Client: Which surface of this Pseudomonas acyl carrier protein does the 94-residue minibinder cover?

The target: MNSSVTERCVETEVIRLLSGYFSTVPRSLSGNSRLVEDLNFDSVDLVEVVMLVEGVFKVELSADEIERWRFVSDIVGLVMAKEKD

The starting binder: PRTYRVTITSARGERDVVPVVISGFDADAPAASEHRRDMRTALLVRLVLRQIKPHMARRFGIREFRVRRIEQLPDGSVIVTMRDKHGTIIVHIQ

Predicted starting complex, target first:
Amino acid sequence: MNSSVTERCVETEVIRLLSGYFSTVPRSLSGNSRLVEDLNFDSVDLVEVVMLVEGVFKVELSADEIERWRFVSDIVGLVMAKEKD
Amino acid sequence: PRTYRVTITSARGERDVVPVVISGFDADAPAASEHRRDMRTALLVRLVLRQIKPHMARRFGIREFRVRRIEQLPDGSVIVTMRDKHGTIIVHIQ
Repeated sequence: MNSSVTERCVETEVIRLLSGYFSTVPRSLSGNSRLVEDLNFDSVDLVEVVMLVEGVFKVELSADEIERWRFVSDIVGLVMAKEKD
Repeated sequence: PRTYRVTITSARGERDVVPVVISGFDADAPAASEHRRDMRTALLVRLVLRQIKPHMARRFGIREFRVRRIEQLPDGSVIVTMRDKHGTIIVHIQ
């Protein structure tokens, strides 16, 4: 029960971006959604989603960080880490 | 660092060749799976697109675009098919 307000705000925004990108409803996605297995995330999606996230959150993501993405929550956590910087 | 020869063909058929230097990323690093190799190719594409975006805007008026396809050719080069409001854009990364 200890999610911060900031984490829920970032998670909500990431879910909104992804649901718009994949043309699905926000409630069908969660931090536990698996990018490959649940969303069919492919190389085109990677390029588009990285550029979308960087543009909305005004952050710069490194290849090492992106390579570890498996869940929607990984994107959320990375954005939060970059915004504290 | 590695230098790529990037050929951009606009929707109107206009073409330009731009050298792009990428450092701190090895697109050819060994990959544990085909999925990870595909993701590394995508990361290269993202780095190239970020670097050439100002040139595309200035030279071709390409400011908003969507990536539609990424293909790695047998010679190791990469073809990126994109669209903007004028049509199809091809970016070839060698």

Consultant: A mostly helical patch, where target Val44, Leu46, Val47, Val50 and Ile66 offer hydrophobic surface among acidic residues. The binder meets it mainly with its first helix and third strand. Every structure and outcome here is a prediction, with no measured affinity behind it.

Client: Trial 1 makes L43M, R46M and L49E in that helix. Binder Leu43 rests against target Leu46, Ala63, Ile66 and Glu67. Binder Arg46 meets target Val50, Glu54 and Leu61, while binder Leu49 grazes target Val47. What happens?

Consultant: It ranks far worse than the start, which stays the baseline. Binder Met43 loses target Leu46 and Ile66, and binder Met46 makes only nonpolar contacts. The added glutamate may also suit an acidic target poorly, but the effects cannot be separated.

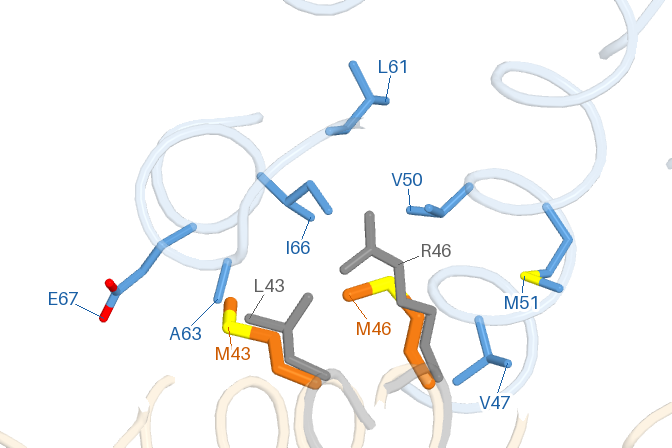
R46M and L43M, old side chains gray and new orange, with target residues including Val50, Ile66 and Glu67 in blue. The close-ups each come from a single predicted structure, whose polar contacts are dashed; only those that persist from model to model count as bonds in the text.

Client: Trial 2 tries D38R and K53A, also helical. Binder Asp38 only brushes target Ser43, and binder Lys53 has no stable contact.

Consultant: This ranks better, and both substitutions enter the baseline. The arginine still only brushes target Ser43, so contacts don't explain the gain. Removing a negative charge near an acidic surface may help.

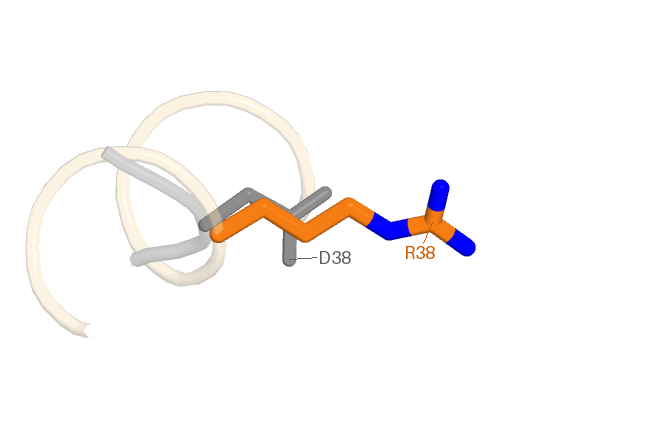
D38R, with no target residue near enough to draw.

Client: Trial 3 combines A42I, V45A and L49Y. Binder Ala42 lies against target Ser43 and Leu46; binder Val45 and, faintly, Leu49 touch target Val47.

Consultant: The design ranks far worse, with no reliable placement on the target. Isoleucine may be too bulky for the alanine's space, though any of the three could be responsible.

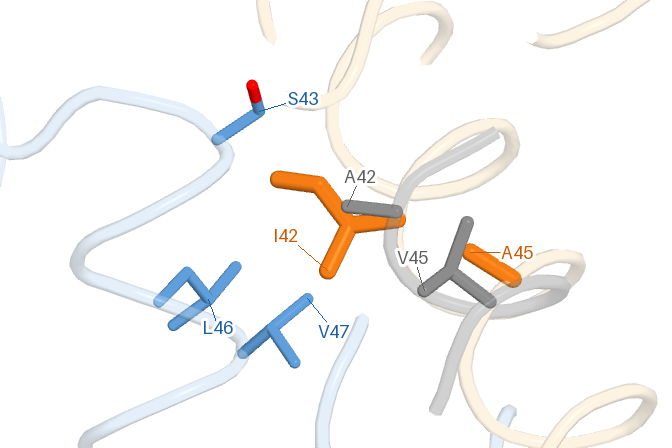
A42I and V45A beside target Ser43, Leu46 and Val47.

Client: What about trial 4, with H35S, R38L and A42L? Binder His35 touches target Val36, and the other two sit by target Ser43.

Consultant: It ranks far worse, and no dependable binding arrangement emerges. Crowding at binder position 42 is again plausible, and again not isolated.

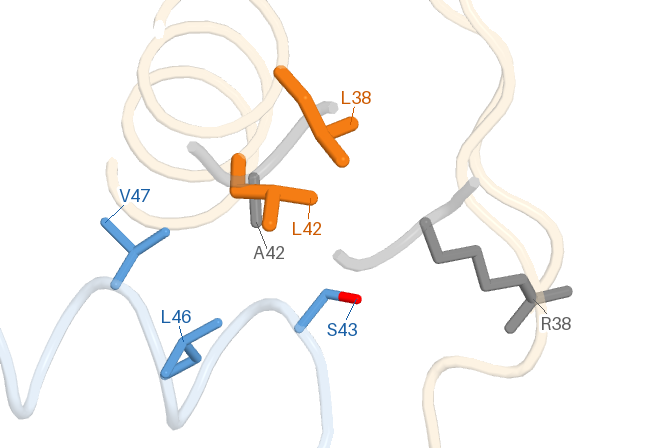
A42L and R38L near target Ser43, Leu46 and Val47.

Client: Trial 5 brings F25H, L43P and R66K. Binder Phe25, in a loop, shares target Ala63 with binder Leu43. On the strand, binder Arg66 forms a salt bridge with target Glu48.

Consultant: The ranking is far worse, and the complex is too uncertain to read. Proline lacks the backbone hydrogen a helix needs, so L43P is my main suspect.

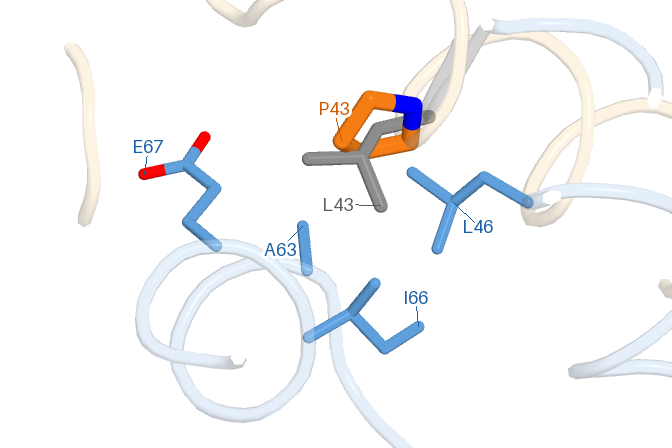
L43P facing target Leu46, Ala63, Ile66 and Glu67.

Client: Trial 6 has R46H and R50I. Both binder arginines pair with target Glu54. Binder Arg50 also pairs with target Glu60 and hydrogen-bonds to the backbone of target Leu61.

Consultant: Together they rank far worse. The histidine hydrogen-bonds to target Glu54, but the isoleucine hardly reaches it. Losing the polar network of binder Arg50 probably matters, since a hydrocarbon side chain cannot replace it.

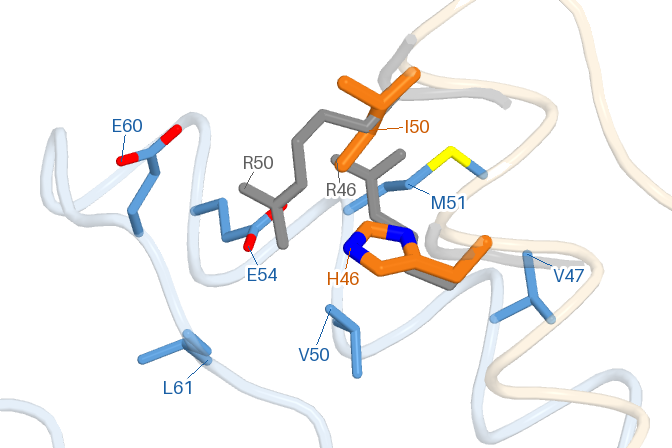
R46H and R50I with target Val50, Glu54, Glu60 and Leu61.

Client: In trial 7, R40P and R66N replace binder arginines that form salt bridges with target Glu67 and Glu48, respectively.

Consultant: That pair ranks far worse. Both bridges vanish, although the asparagine hydrogen-bonds to target Glu48. Binder Met39 also loses target Asp42 and Ser43, suggesting that the proline disturbs the helix.

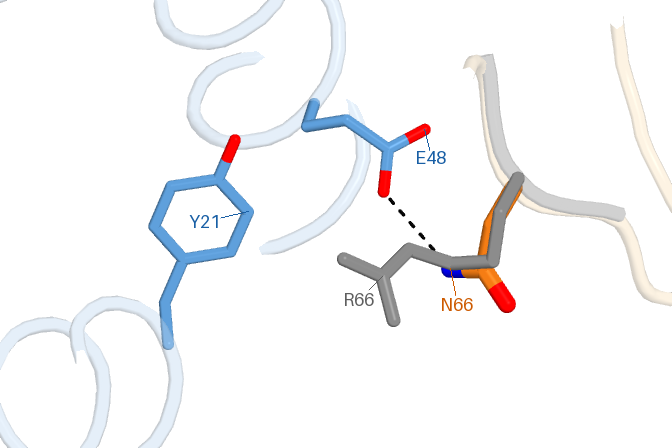
R66N near target Tyr21 and Glu48.

Client: Trial 8 makes R38I, F65K and R66Q. Beforehand, binder Arg38 skims target Ser43, the binder's loop residue Phe65 leans on target Met51, and binder Arg66 pairs with target Glu48.

Consultant: This one ranks worse. Binder Ile38 gains target Val36 and Asp42, plus a backbone hydrogen bond to target Ser43. However, the lysine leaves target Met51 and the glutamine forms no salt bridge. Binder Met39 and Leu43 shed some contacts too, so the losses apparently outweigh the gains.

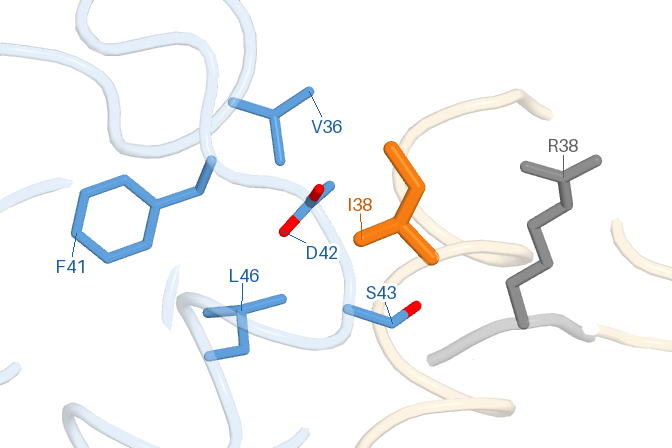
R38I among target Val36, Asp42 and Ser43.

Client: Trial 9 tries L43M, R50M and R68I. Binder Leu43 sits on the hydrophobic patch, binder Arg50 holds target Glu54 and Glu60, and binder Arg68 grazes target Val44.

Consultant: It ranks far worse. Binder Met50 loses both salt bridges, binder Met43 loses target Glu67, and the isoleucine stays peripheral. Methionine is long but uncharged, which likely makes it a poor partner for those glutamates.

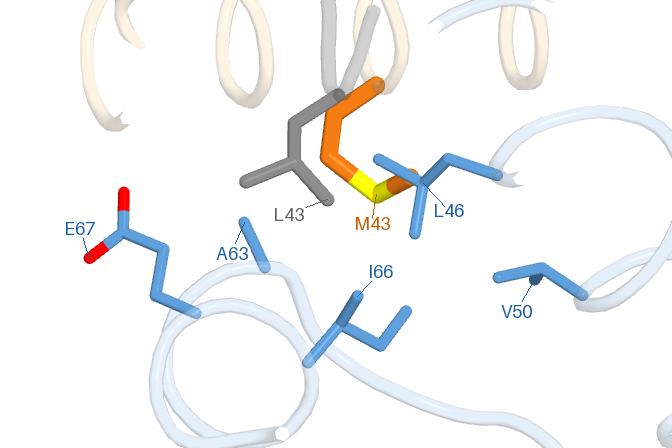
L43M against target Leu46, Ala63, Ile66 and Glu67.

Client: Trial 10 combines A31V, R46A and F60L. Binder Arg46 touches target Val50 and Met51 and pairs with target Glu54. Binder Ala31 and Phe60 make no lasting contact.

Consultant: The result ranks better, so all three join the baseline. Binder Ala46 nestles against target Val47 and Val50, binder Leu49 reaches target Met51, and binder Arg38 gains a backbone hydrogen bond to target Ser43. The lost salt bridge is dispensable here. Perhaps alanine lets the helix settle differently, though the other substitutions may contribute.

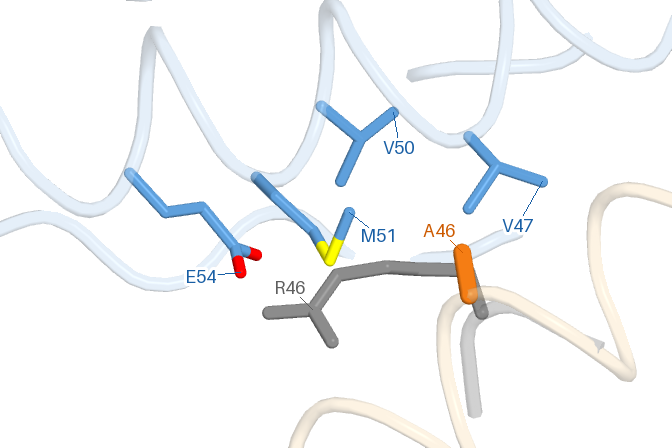
R46A beside target Val47, Val50, Met51 and Glu54.

Client: Trial 11 has R50K, R66Y and I70Y. Binder Arg50 holds its two glutamates, binder Arg66 now only skims target Glu48, and binder Ile70, on the strand, covers target Ser43 and Val44.

Consultant: These rank far worse, leaving no trustworthy model of the complex. Lysine keeps the charge but may not reproduce arginine's spread of hydrogen bonds. Either tyrosine could also interfere.

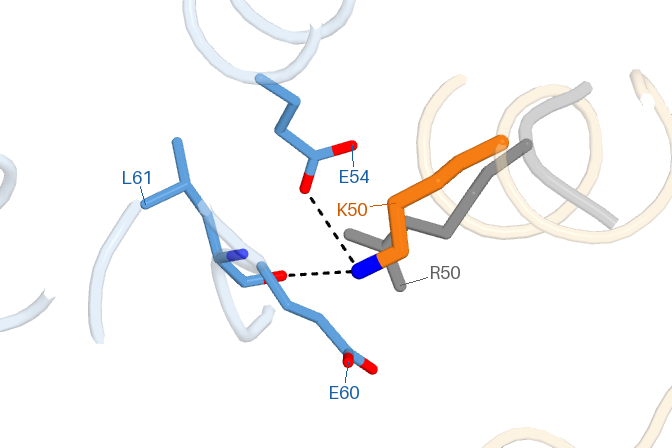
R50K with target Glu54, Glu60 and Leu61.

Client: How does trial 12 fare, with A42G and L43K? Both original binder residues touch target Leu46.

Consultant: It ranks far worse, despite a new salt bridge from the lysine to target Glu67. The lysine loses target Ala63 and Ile66, and the glycine makes only glancing contacts. Nonpolar packing seems more valuable here than an extra charge pair, and glycine may loosen the helix.

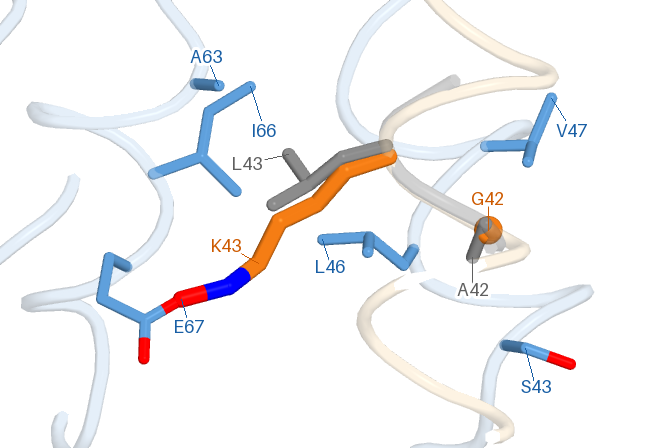
L43K and A42G near target Ser43, Leu46, Ile66 and Glu67.

Client: Trial 13 makes V45E, L49F and I70P. The old residues contact target Val47, Met51, and Ser43 with Val44, respectively.

Consultant: The variant ranks far worse and cannot be placed with confidence. A charge against target Val47 and a proline in the strand are both plausible causes.

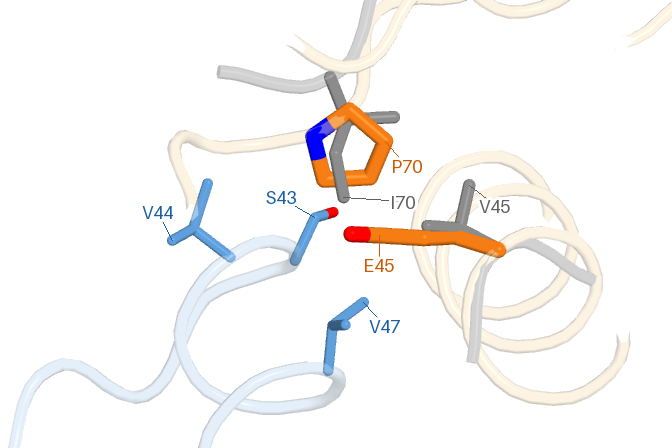
I70P and V45E, laid onto the earlier design's pose, with target Ser43, Val44 and Val47.

Client: Trial 14 replaces three arginines through R50M, R66Q and R69I. The first bridges target Glu54 and Glu60; the others lightly touch target Glu48 and Val44.

Consultant: Against the baseline, it ranks far worse. Binder Met50 lies against target Val50 and Glu54 without the salt bridges, while the strand contacts stay faint. That points toward binder position 50, although the overall loss of positive charge could matter.

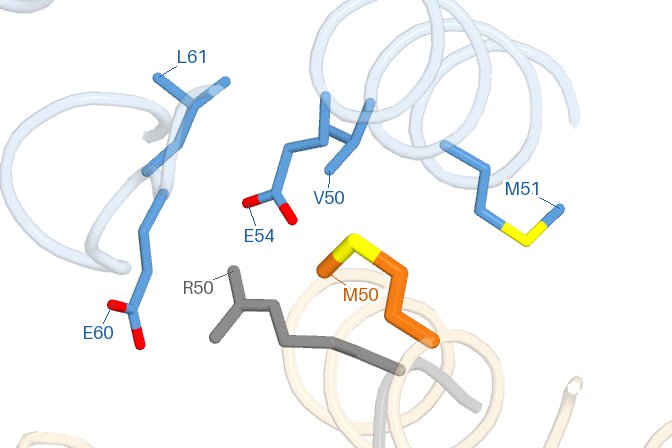
R50M beside target Val50, Glu54 and Glu60.

Client: Trial 15 pairs L49N with R50H, where binder Leu49 meets target Met51 and binder Arg50 meets the glutamates.

Consultant: It ranks far worse, with no credible docked structure. Asparagine is less hydrophobic than leucine, and histidine is shorter than arginine and mostly neutral, so both interactions probably suffer.

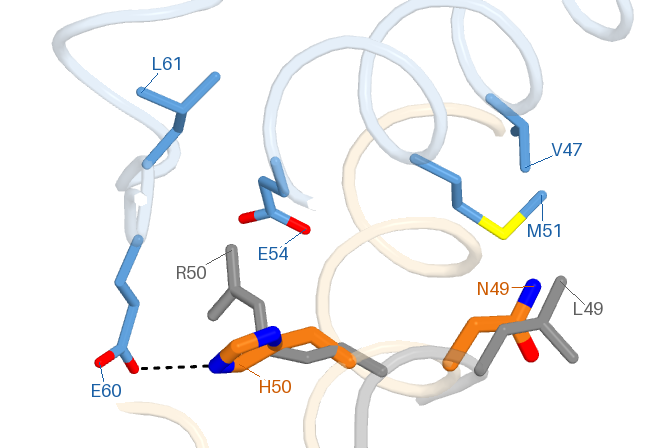
R50H and L49N near target Met51, Glu54 and Glu60.

Client: Trial 16 tries L43Q and V67L. Binder Leu43 spans target Leu46, Ala63, Ile66 and Glu67. Binder Val67 touches target Val44 and Glu48, with a backbone hydrogen bond to the latter.

Consultant: This combination ranks far worse. The new leucine keeps that bond and trades target Val44 for Val47, while the glutamine retains only target Glu67. Lost hydrophobic packing at binder position 43 is the likelier cause.

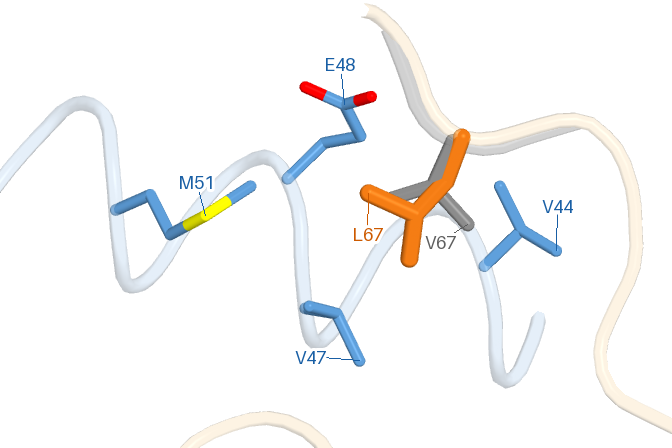
V67L among target Val44, Val47, Glu48 and Met51.

Client: Trial 17 makes F65I and I70L. Binder Phe65 contacts target Met51, and binder Ile70 contacts target Ser43 and Val44.

Consultant: The ranking is about level, so the baseline stays. Binder Ile65 keeps target Met51, and binder Leu70 meets target Val44 and Val47. Both sites seem to tolerate these hydrophobic exchanges.

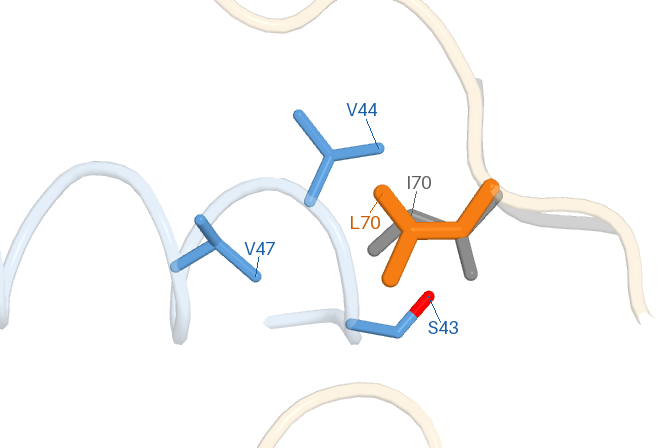
I70L beside target Ser43, Val44 and Val47.

Client: Trial 18 has R36E and A46F. Binder Arg36 lies near the like charge of target Arg70, and binder Ala46 touches target Val47 and Val50.

Consultant: It ranks about the same, and neither substitution is kept. The glutamate makes no persistent contact. The phenylalanine adds target Met51, Glu54 and Ile66, but binder Ala42 loses target Leu46 and binder Arg38 loses its hydrogen bond. Gains and losses may cancel.

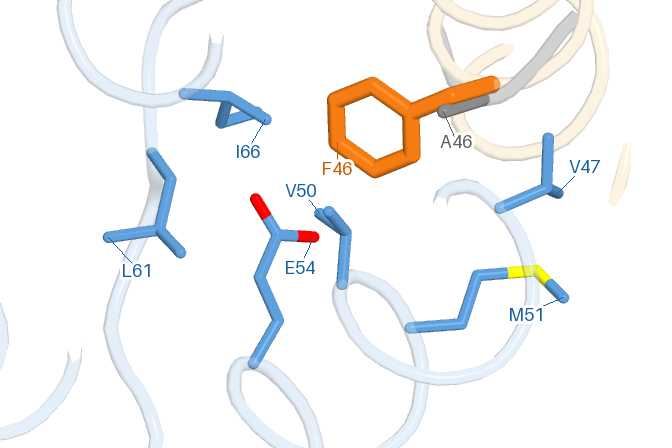
A46F with target Val47, Val50, Met51, Glu54 and Ile66.

Client: Which design comes out best overall?

Consultant: The one from trial 10, carrying A31V, D38R, R46A, K53A and F60L. It ranks far better than the start, and its interface is predicted with confidence.

Its sequence: PRTYRVTITSARGERDVVPVVISGFDADAPVASEHRRRMRTALLVALVLRQIAPHMARRLGIREFRVRRIEQLPDGSVIVTMRDKHGTIIVHIQ

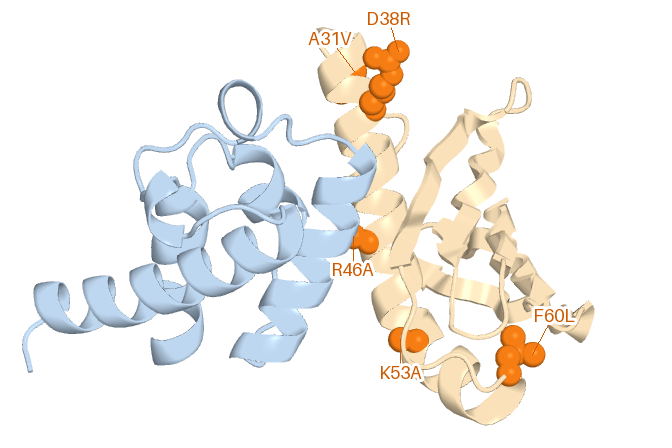
The final complex, target pale blue and binder pale orange, with side chains that differ from the start as orange spheres.

Client: So what does this target want from a binder?

Consultant: The predictions favor a hydrophobic helix face flanked by arginines. Binder Met39, Ala42, Leu43, Val45 and Leu49 cover the patch around target Leu46, Val47, Met51 and Ile66. Binder Arg50 pairs with target Glu54 and Glu60, and binder Arg40 with target Glu67. Nonpolar side chains at binder positions 25, 65, 67 and 70 extend the interface, while position 46 accepts alanine or phenylalanine.

Because the substitutions come in groups, individual blame is an inference. Still, the predictions argue against replacing binder Leu43 or Arg50, swapping binder Ala42 for glycine or something bulky, putting charges on the hydrophobic contacts, and placing proline in the contacting helix or strand.